A minibinder against a SnoaL-like polyketide cyclase

Our starting design was a minibinder of 89 residues that laid four β-strands against its target, a SnoaL-like polyketide cyclase. The surface it covered was itself mostly strand, bordered by loops and a stretch of helix.

Here is the target: MQKSQAGEEHNIDIVREYMEISYTPGRASAQAVSHLCAPHNRFIAPTTFPGIHTLEEYAEDHGRLMEQVNDLHIVTFDVLFADTDRVCLRYSAEGAHRGAPHGEIQPTGRTARWSAAALFQVADGKLVEFIKEWNKLYMWEQLGWPPSECLTAGQAAENRK

And here is the starting binder: GRREVFRTYTTDTVDVDDPDFAPAERAALRAALARFAAIKRDDPDAEIAIIHYAARDEDGDDDGPVYSFLMVVIKTKDGLEFAAFLSVR

Predicted starting complex, target first:
Amino acid sequence: MQKSQAGEEHNIDIVREYMEISYTPGRASAQAVSHLCAPHNRFIAPTTFPGIHTLEEYAEDHGRLMEQVNDLHIVTFDVLFADTDRVCLRYSAEGAHRGAPHGEIQPTGRTARWSAAALFQVADGKLVEFIKEWNKLYMWEQLGWPPSECLTAGQAAENRK
Amino acid sequence: GRREVFRTYTTDTVDVDDPDFAPAERAALRAALARFAAIKRDDPDAEIAIIHYAARDEDGDDDGPVYSFLMVVIKTKDGLEFAAFLSVR
């Protein structure tokens, strides 16, 4: 079927809503995004999120981050391409560690800003896939969080090569 | 300190020989550009975005890994084609 401008705009709106909820302190949770997500969906960022496999899990995990980085928000949201089933974007976010302690690290007061590339897939008005590529270590370094603690099993193995 | 570069290019703005591209990224970028040229022949309205992130050590110290990733997306009349996606550590 020929792709349409209206279909592309609808897909962008769904992605934007998911991202807004996921990047708003106090709102991000699996429950808050579940209405946007297909029953069988995938979040893919194995080196930076090795135990997170669904869009709901990503939003829940991001909510936990935002208890620490408690003014976290999207700064830029640049849709590069969209069609009837995919949205490709680049975004940036920022926030400061002024909330809950990070492990034993008391709030550092430091601000981080970072960027990510994202590719979403939408089917029947629901999100089915979110692929994220970004430098998690860059965010941690800015926040004053020790790099050795940033690395998950997958991230640590890749970084040591 | 570490220097971060996060850029988007088109074929008109990208320099394939830029030292910020790792060798594997440069090879993938060349292949993606060739793919785009082939697509463009049959779909002249096709568009390309080349997305590159690179972190470099400003001190010239190579103690830690240089992290980068390259993503190349081509928009065609039939949808988005993922012409390259890789990271280098």

Every structure and every verdict here was computed, and no affinity was measured.

Let me take you across the starting interface. On the binder's first strand, E4 lay against target Y138, while F6 and T8 met target R90. From the second, E47 and A49 touched target F81, and I51 touched target L80. The third strand set Y67, F69 and M71 over a patch formed by target A117, E133, W134 and N135. Along the fourth, the binder's own L80 rested near target D83, its F82 against target L119, and its F85 against target I131 and E133. Each design made one replacement in the best binder so far, which I'll call the template, and was compared with it.

We begin with A49→G, on the binder's second strand, which was predicted to be harmless, though no help either. The alanine's methyl group had touched target F81, and glycine has no side chain to offer in its place. The new design could not be placed reliably on the target, however, so we should hesitate to call that contact dispensable. The starting design remained the template.

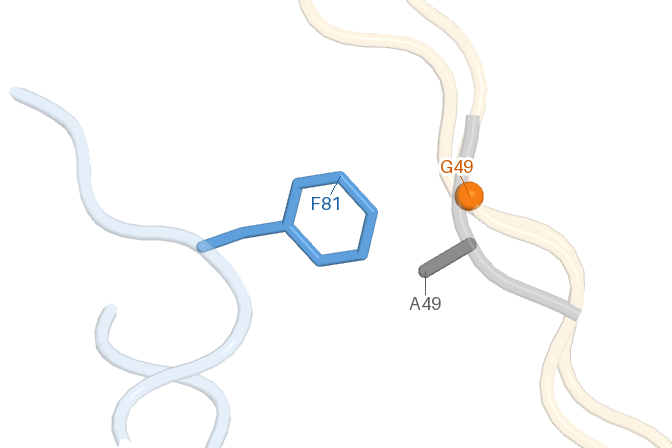
Binder A49→G beside target F81, with the old side chain in gray, the new one in orange and target residues in blue. Dashes in these pictures mark polar contacts in a single prediction; the discussion ignores those that don't recur across predictions.

With F85→S, on the fourth strand, the modelled interface improved greatly. The phenylalanine had leaned on target I131 and E133, whereas the serine formed a hydrogen bond to E133. A carboxylate is generally better served by a hydroxyl than by a bulky nonpolar ring, which may explain the gain. Other things moved too. Binder E4 gained a hydrogen bond to target Y138 and binder I51 reached target A117, while binder Y67 lost its hydrogen bond to target E133 and binder K75 its salt bridge with target E8. This design became the template.

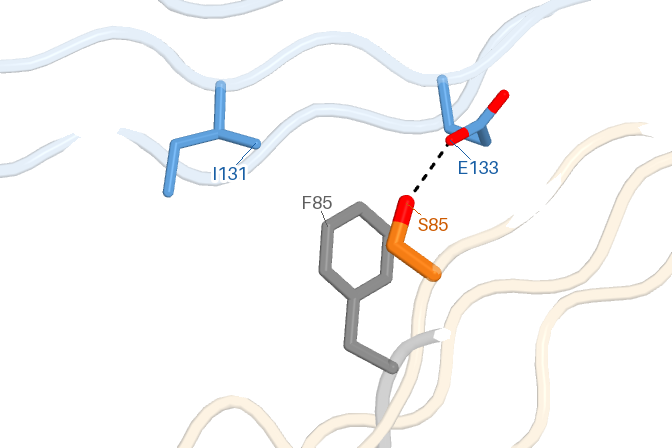
Binder F85→S with target I131 and E133.

Next came A55→V, on the second strand, and it was expected to enhance affinity. Both alanine and valine touched Y138 on the target's helix, so the partner stayed the same. My reading is that valine's extra methyl groups fitted more snugly against the aromatic ring. The valine was carried forward alongside S85.

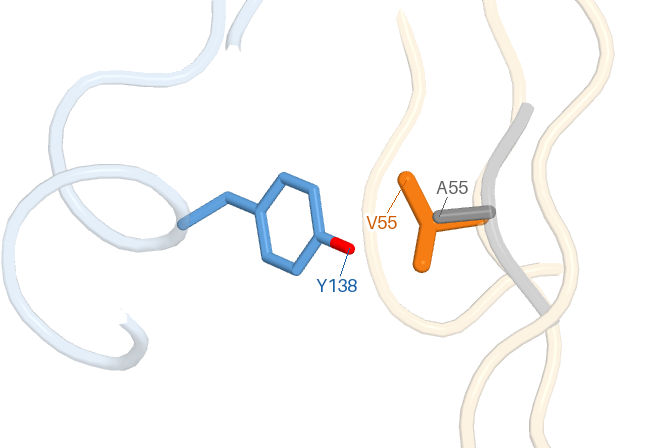
Binder A55→V next to target Y138.

On the third strand, F69→T was predicted to impair binding severely. In the template, this ring spread across target S115, A116, A117, E133 and W134, but threonine reached only E133. The backbone hydrogen bonds from binder S68 to target N135 and from binder L86 to target E133 also disappeared. Small target residues such as alanine and serine leave room for a broad side chain, and threonine was probably too small to fill it. The template kept F69.

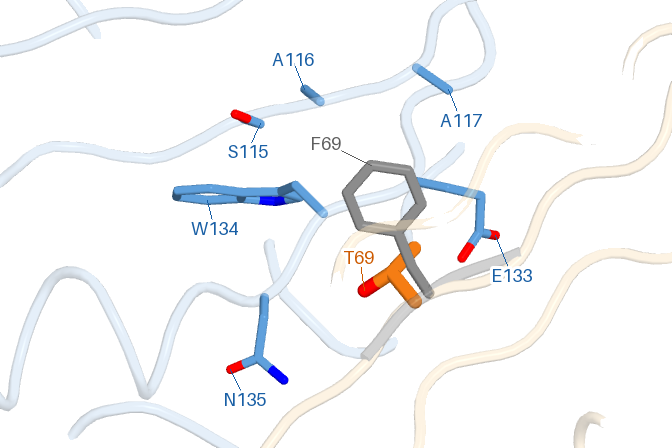
Binder F69→T among target S115, A116, A117, E133, W134 and N135.

Back at binder position 55, V55→M made the modelled interface deteriorate sharply. Methionine still touched target Y138, but nearby binder Y53 left target S115 and Y138 for N135, and binder S68 lost its backbone hydrogen bond to that asparagine. Taken with the alanine, this suggests a site that suited a compact, branched group, where a long, flexible one unsettled its neighbours. Valine stayed.

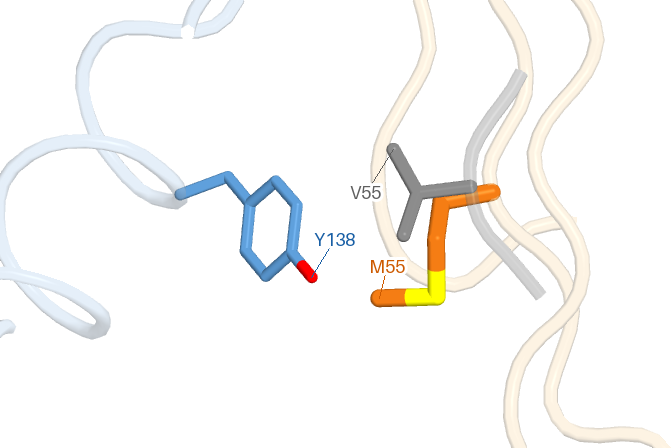
Binder V55→M next to target Y138.

G79→D, on the fourth strand, was expected to reduce affinity substantially. The glycine had only grazed target D83. The aspartate hydrogen-bonded to a different residue, target S115, and the binder shifted, losing the hydrogen bond from its T8 to target R90 and the contacts of its E47 and A49 with target F81. Perhaps the original arrangement could not accommodate a charged side chain here. The template was unchanged.

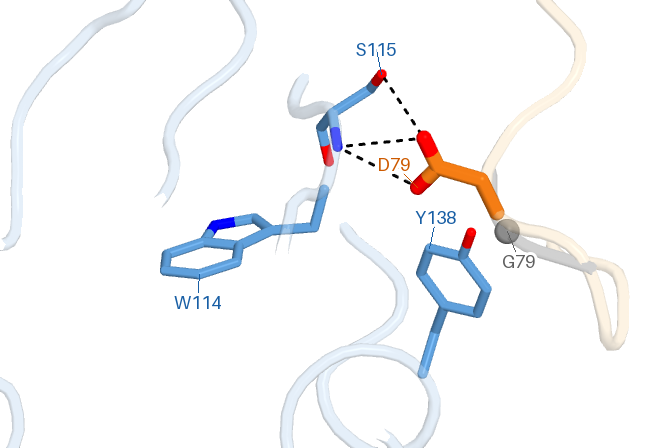
Binder G79→D with target W114, S115 and Y138, the old binder superimposed on the new pose.

Near the binder's amino terminus, R2→A was predicted to be very harmful. In the template, the arginine formed a salt bridge with E141 on the target's helix, while alanine made no lasting contact at all. Farther away, binder M71 lost touch with target A118, and binder K75 lost its hydrogen bond to the backbone of target A82. The missing charge pair is the simplest explanation, and R2 was retained.

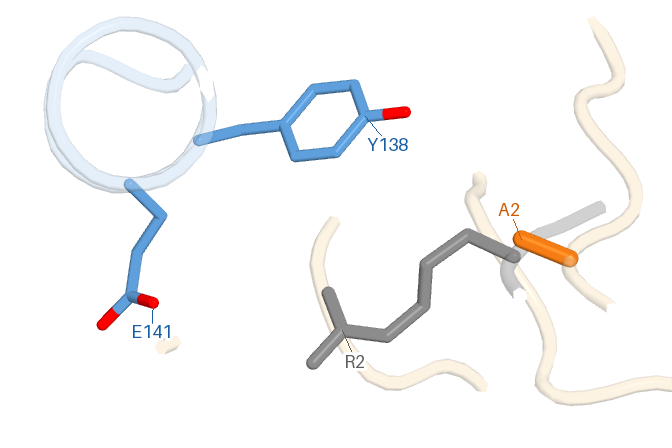
Binder R2→A with target Y138 and E141.

Now consider M71→L, on the third strand, where the modelled interface deteriorated markedly. Methionine had touched both A117 and A118 of the target. Leucine kept only A117, and binder F82 picked up a contact with target I131. Leucine is similarly hydrophobic but shorter and branched, so it may have lacked the reach, although such a small change in contacts does not fully explain so large an effect. Methionine stayed in the template.

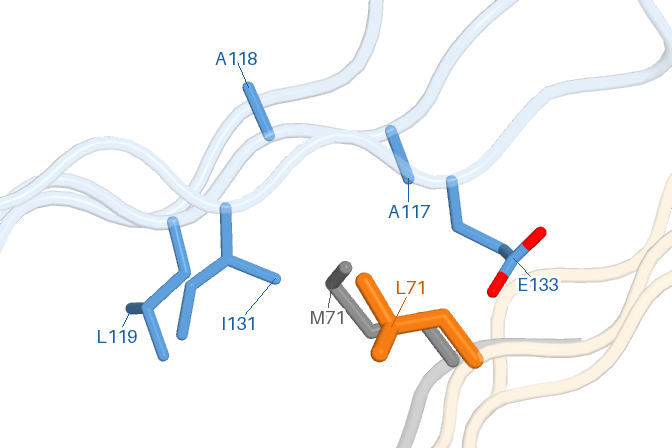
Binder M71→L with target A117, A118, L119, I131 and E133.

F6→W, on the first strand, was expected to leave affinity about where it was. Like phenylalanine, tryptophan lay against target R90 and S115, and it added a hydrogen bond to S115. Either aromatic ring apparently served. A new hydrogen bond need not bring a net gain, since its partners must give up bonds to water. The replacement was not carried forward.

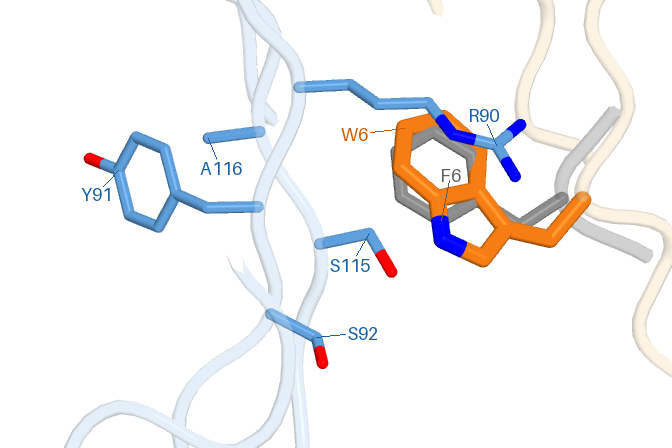
Binder F6→W with target R90, Y91, S92, S115 and A116.

On the binder's fourth strand, L80→V was predicted to impair binding. Leucine had nestled among target F81, D83 and R86, with its backbone hydrogen-bonded to D83. Valine kept F81 and R86 and touched target L119, but let go of D83 altogether. Elsewhere, binder E47 lost target F81, and binder S87 lost a hydrogen bond to target E133. A shorter side chain that branches close to the backbone may have seated this strand less well. The template kept its leucine.

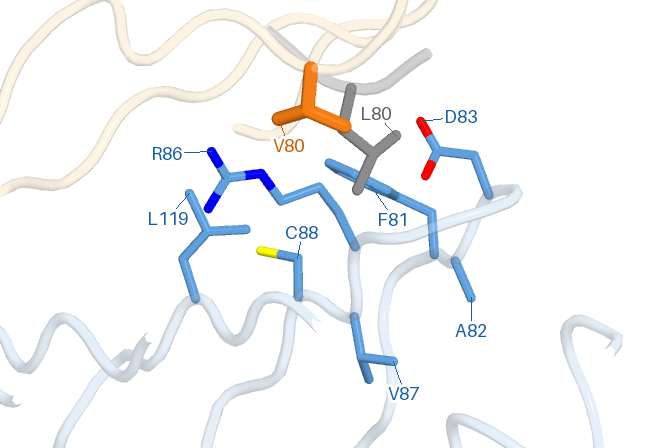
Binder L80→V with target residues including F81, D83, R86 and L119.

Y67→R, on the third strand, was expected to reduce affinity greatly. The tyrosine had lain against target N135, L137, Y138 and E141, hydrogen-bonding to E141. You might imagine arginine pairing with that glutamate, but the binder adopted a different pose, in which the arginine formed a salt bridge with target E8, touched F81 and D83, and bonded to the backbone of A82. I infer that tyrosine's combination of ring and hydroxyl helped hold the original orientation. It stayed.

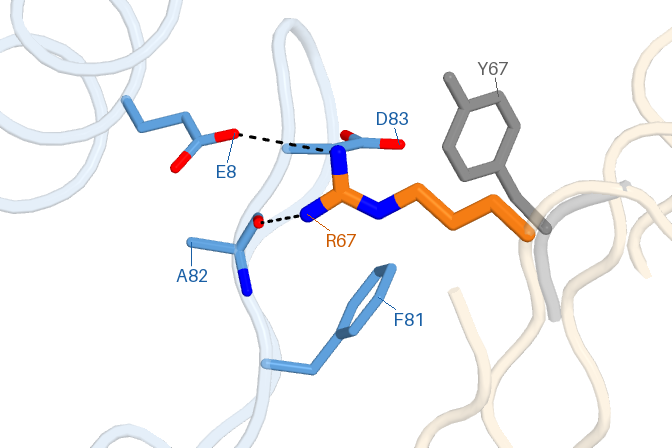
Binder Y67→R with target E8, F81, A82 and D83, the old binder superimposed on the new pose.

Returning to binder position 69, F69→V was predicted to be very harmful. Valine touched target E133, W134 and N135 but no longer reached S115, A116 or A117, and binder L80 and L86 lost their backbone hydrogen bonds to target D83 and E133, respectively. Valine is nonpolar and shaped much like threonine, so their shared problem was probably the loss of the ring's size and reach. F69 was kept again.

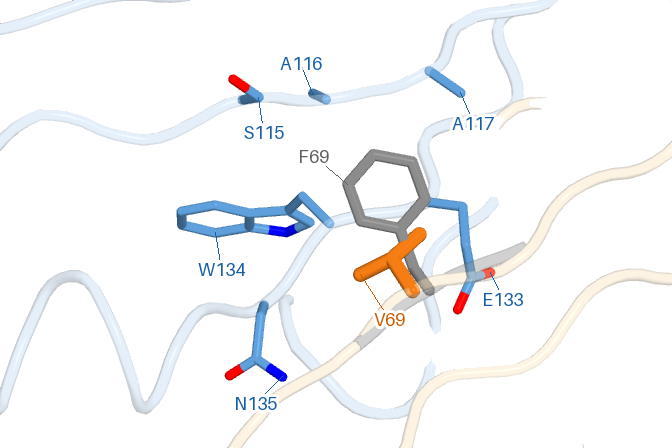
Binder F69→V among target S115, A116, A117, E133, W134 and N135.

F82→L, on the fourth strand, was predicted to improve binding. Leucine preserved the contact with target L119. Nearby, binder L80 gained a backbone hydrogen bond to target R86, while binder K75 lost its bond to the backbone of target A82. The smaller hydrophobic side chain may have let the strand settle closer to the target. This design became the template, now carrying V55, L82 and S85.

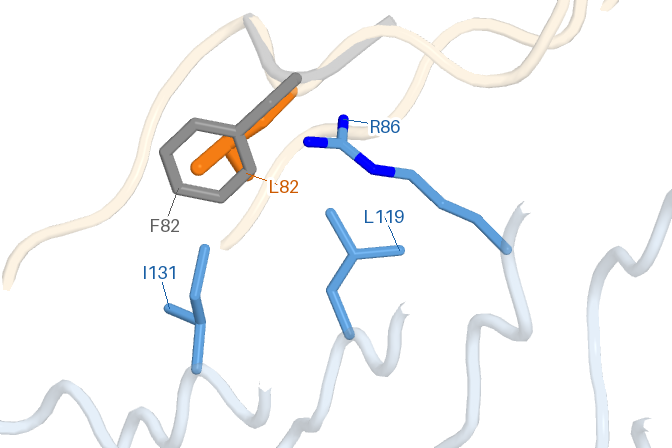
Binder F82→L with target R86, L119 and I131.

At the binder's carboxyl terminus, R89→I left the modelled interface about as good as before. Arginine had only brushed target N135 and L137, whereas isoleucine rested against target T47, L137 and L151. Other contacts came and went, and among the losses was the backbone hydrogen bond from binder S68 to target N135. The gains and losses may have cancelled, and the template stood.

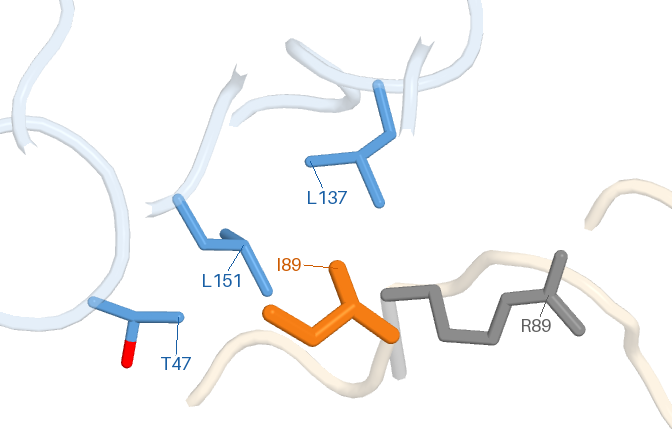
Binder R89→I with target T47, L137 and L151.

At the same position, R89→N was predicted to be neutral. Asparagine hydrogen-bonded to target N135 and touched L137. With charged, hydrophobic and neutral polar residues all faring alike, this end of the chain probably contributed little through its side chain. The arginine remained.

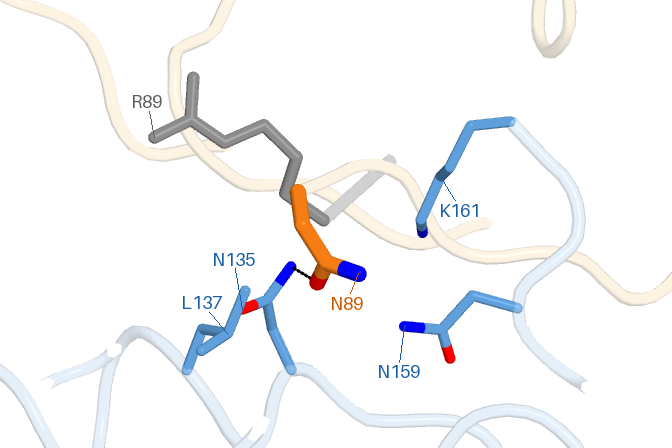
Binder R89→N with target N135, L137, N159 and K161.

On the second strand, I51→K was predicted to impair binding severely. Isoleucine had sat against target L80, R90 and A117. No trustworthy pose emerged with lysine, so I cannot tell you what it touched. Placing a positive charge in a largely nonpolar spot, beside an arginine, is a plausible cause. The replacement was discarded.

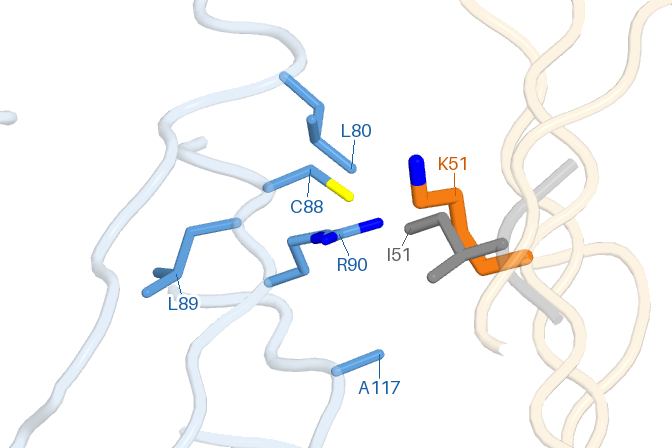
Binder I51→K with target L80, C88, L89, R90 and A117.

The best design overall therefore carried A55→V/F82→L/S85 in place of F85, that is, A55→V/F82→L/F85→S. It was predicted to bind far better than the starting design, and its interface was modelled with confidence.

Here is its sequence: GRREVFRTYTTDTVDVDDPDFAPAERAALRAALARFAAIKRDDPDAEIAIIHYAVRDEDGDDDGPVYSFLMVVIKTKDGLELAASLSVR

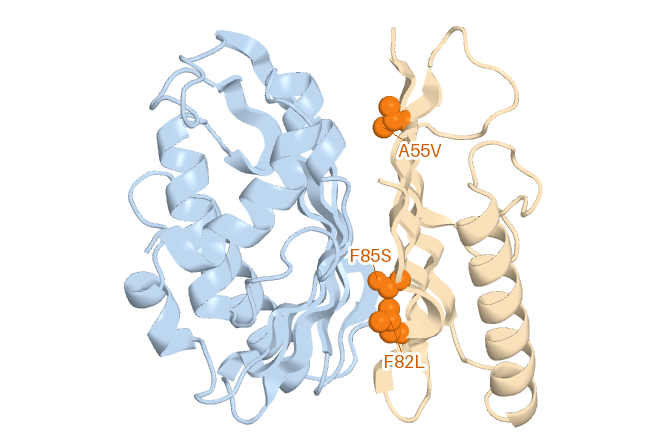
The whole final complex, with the target in pale blue, the binder in pale orange and the side chains that differ from the start as orange spheres.

So what does this target want from a binder? The predictions favored a third strand with substantial side chains: a broad ring at 69 spanning target S115 to A117 and W134, methionine at 71 reaching target A117 and A118, and tyrosine at 67 against the target's helix. On that helix, they also favored arginine at binder position 2 to pair with target E141, and a compact valine at 55 against target Y138. Along the binder's fourth strand, they preferred leucine at 80 and 82, and a small hydrogen-bonding serine at 85 facing target E133. In the best model, backbone hydrogen bonds to target D83, R86, E133 and N135 accompanied these side chains, and a nonpolar isoleucine at binder position 51 lay against target L80, R90 and A117.

The predictions were tolerant of a larger ring at binder position 6 and of varied chemistry at 89. They argued against shrinking 69, putting shorter branched residues at 71 or 80, lengthening 55 to methionine, removing the charge at 2, or introducing lysine at 51, arginine at 67 or aspartate at 79.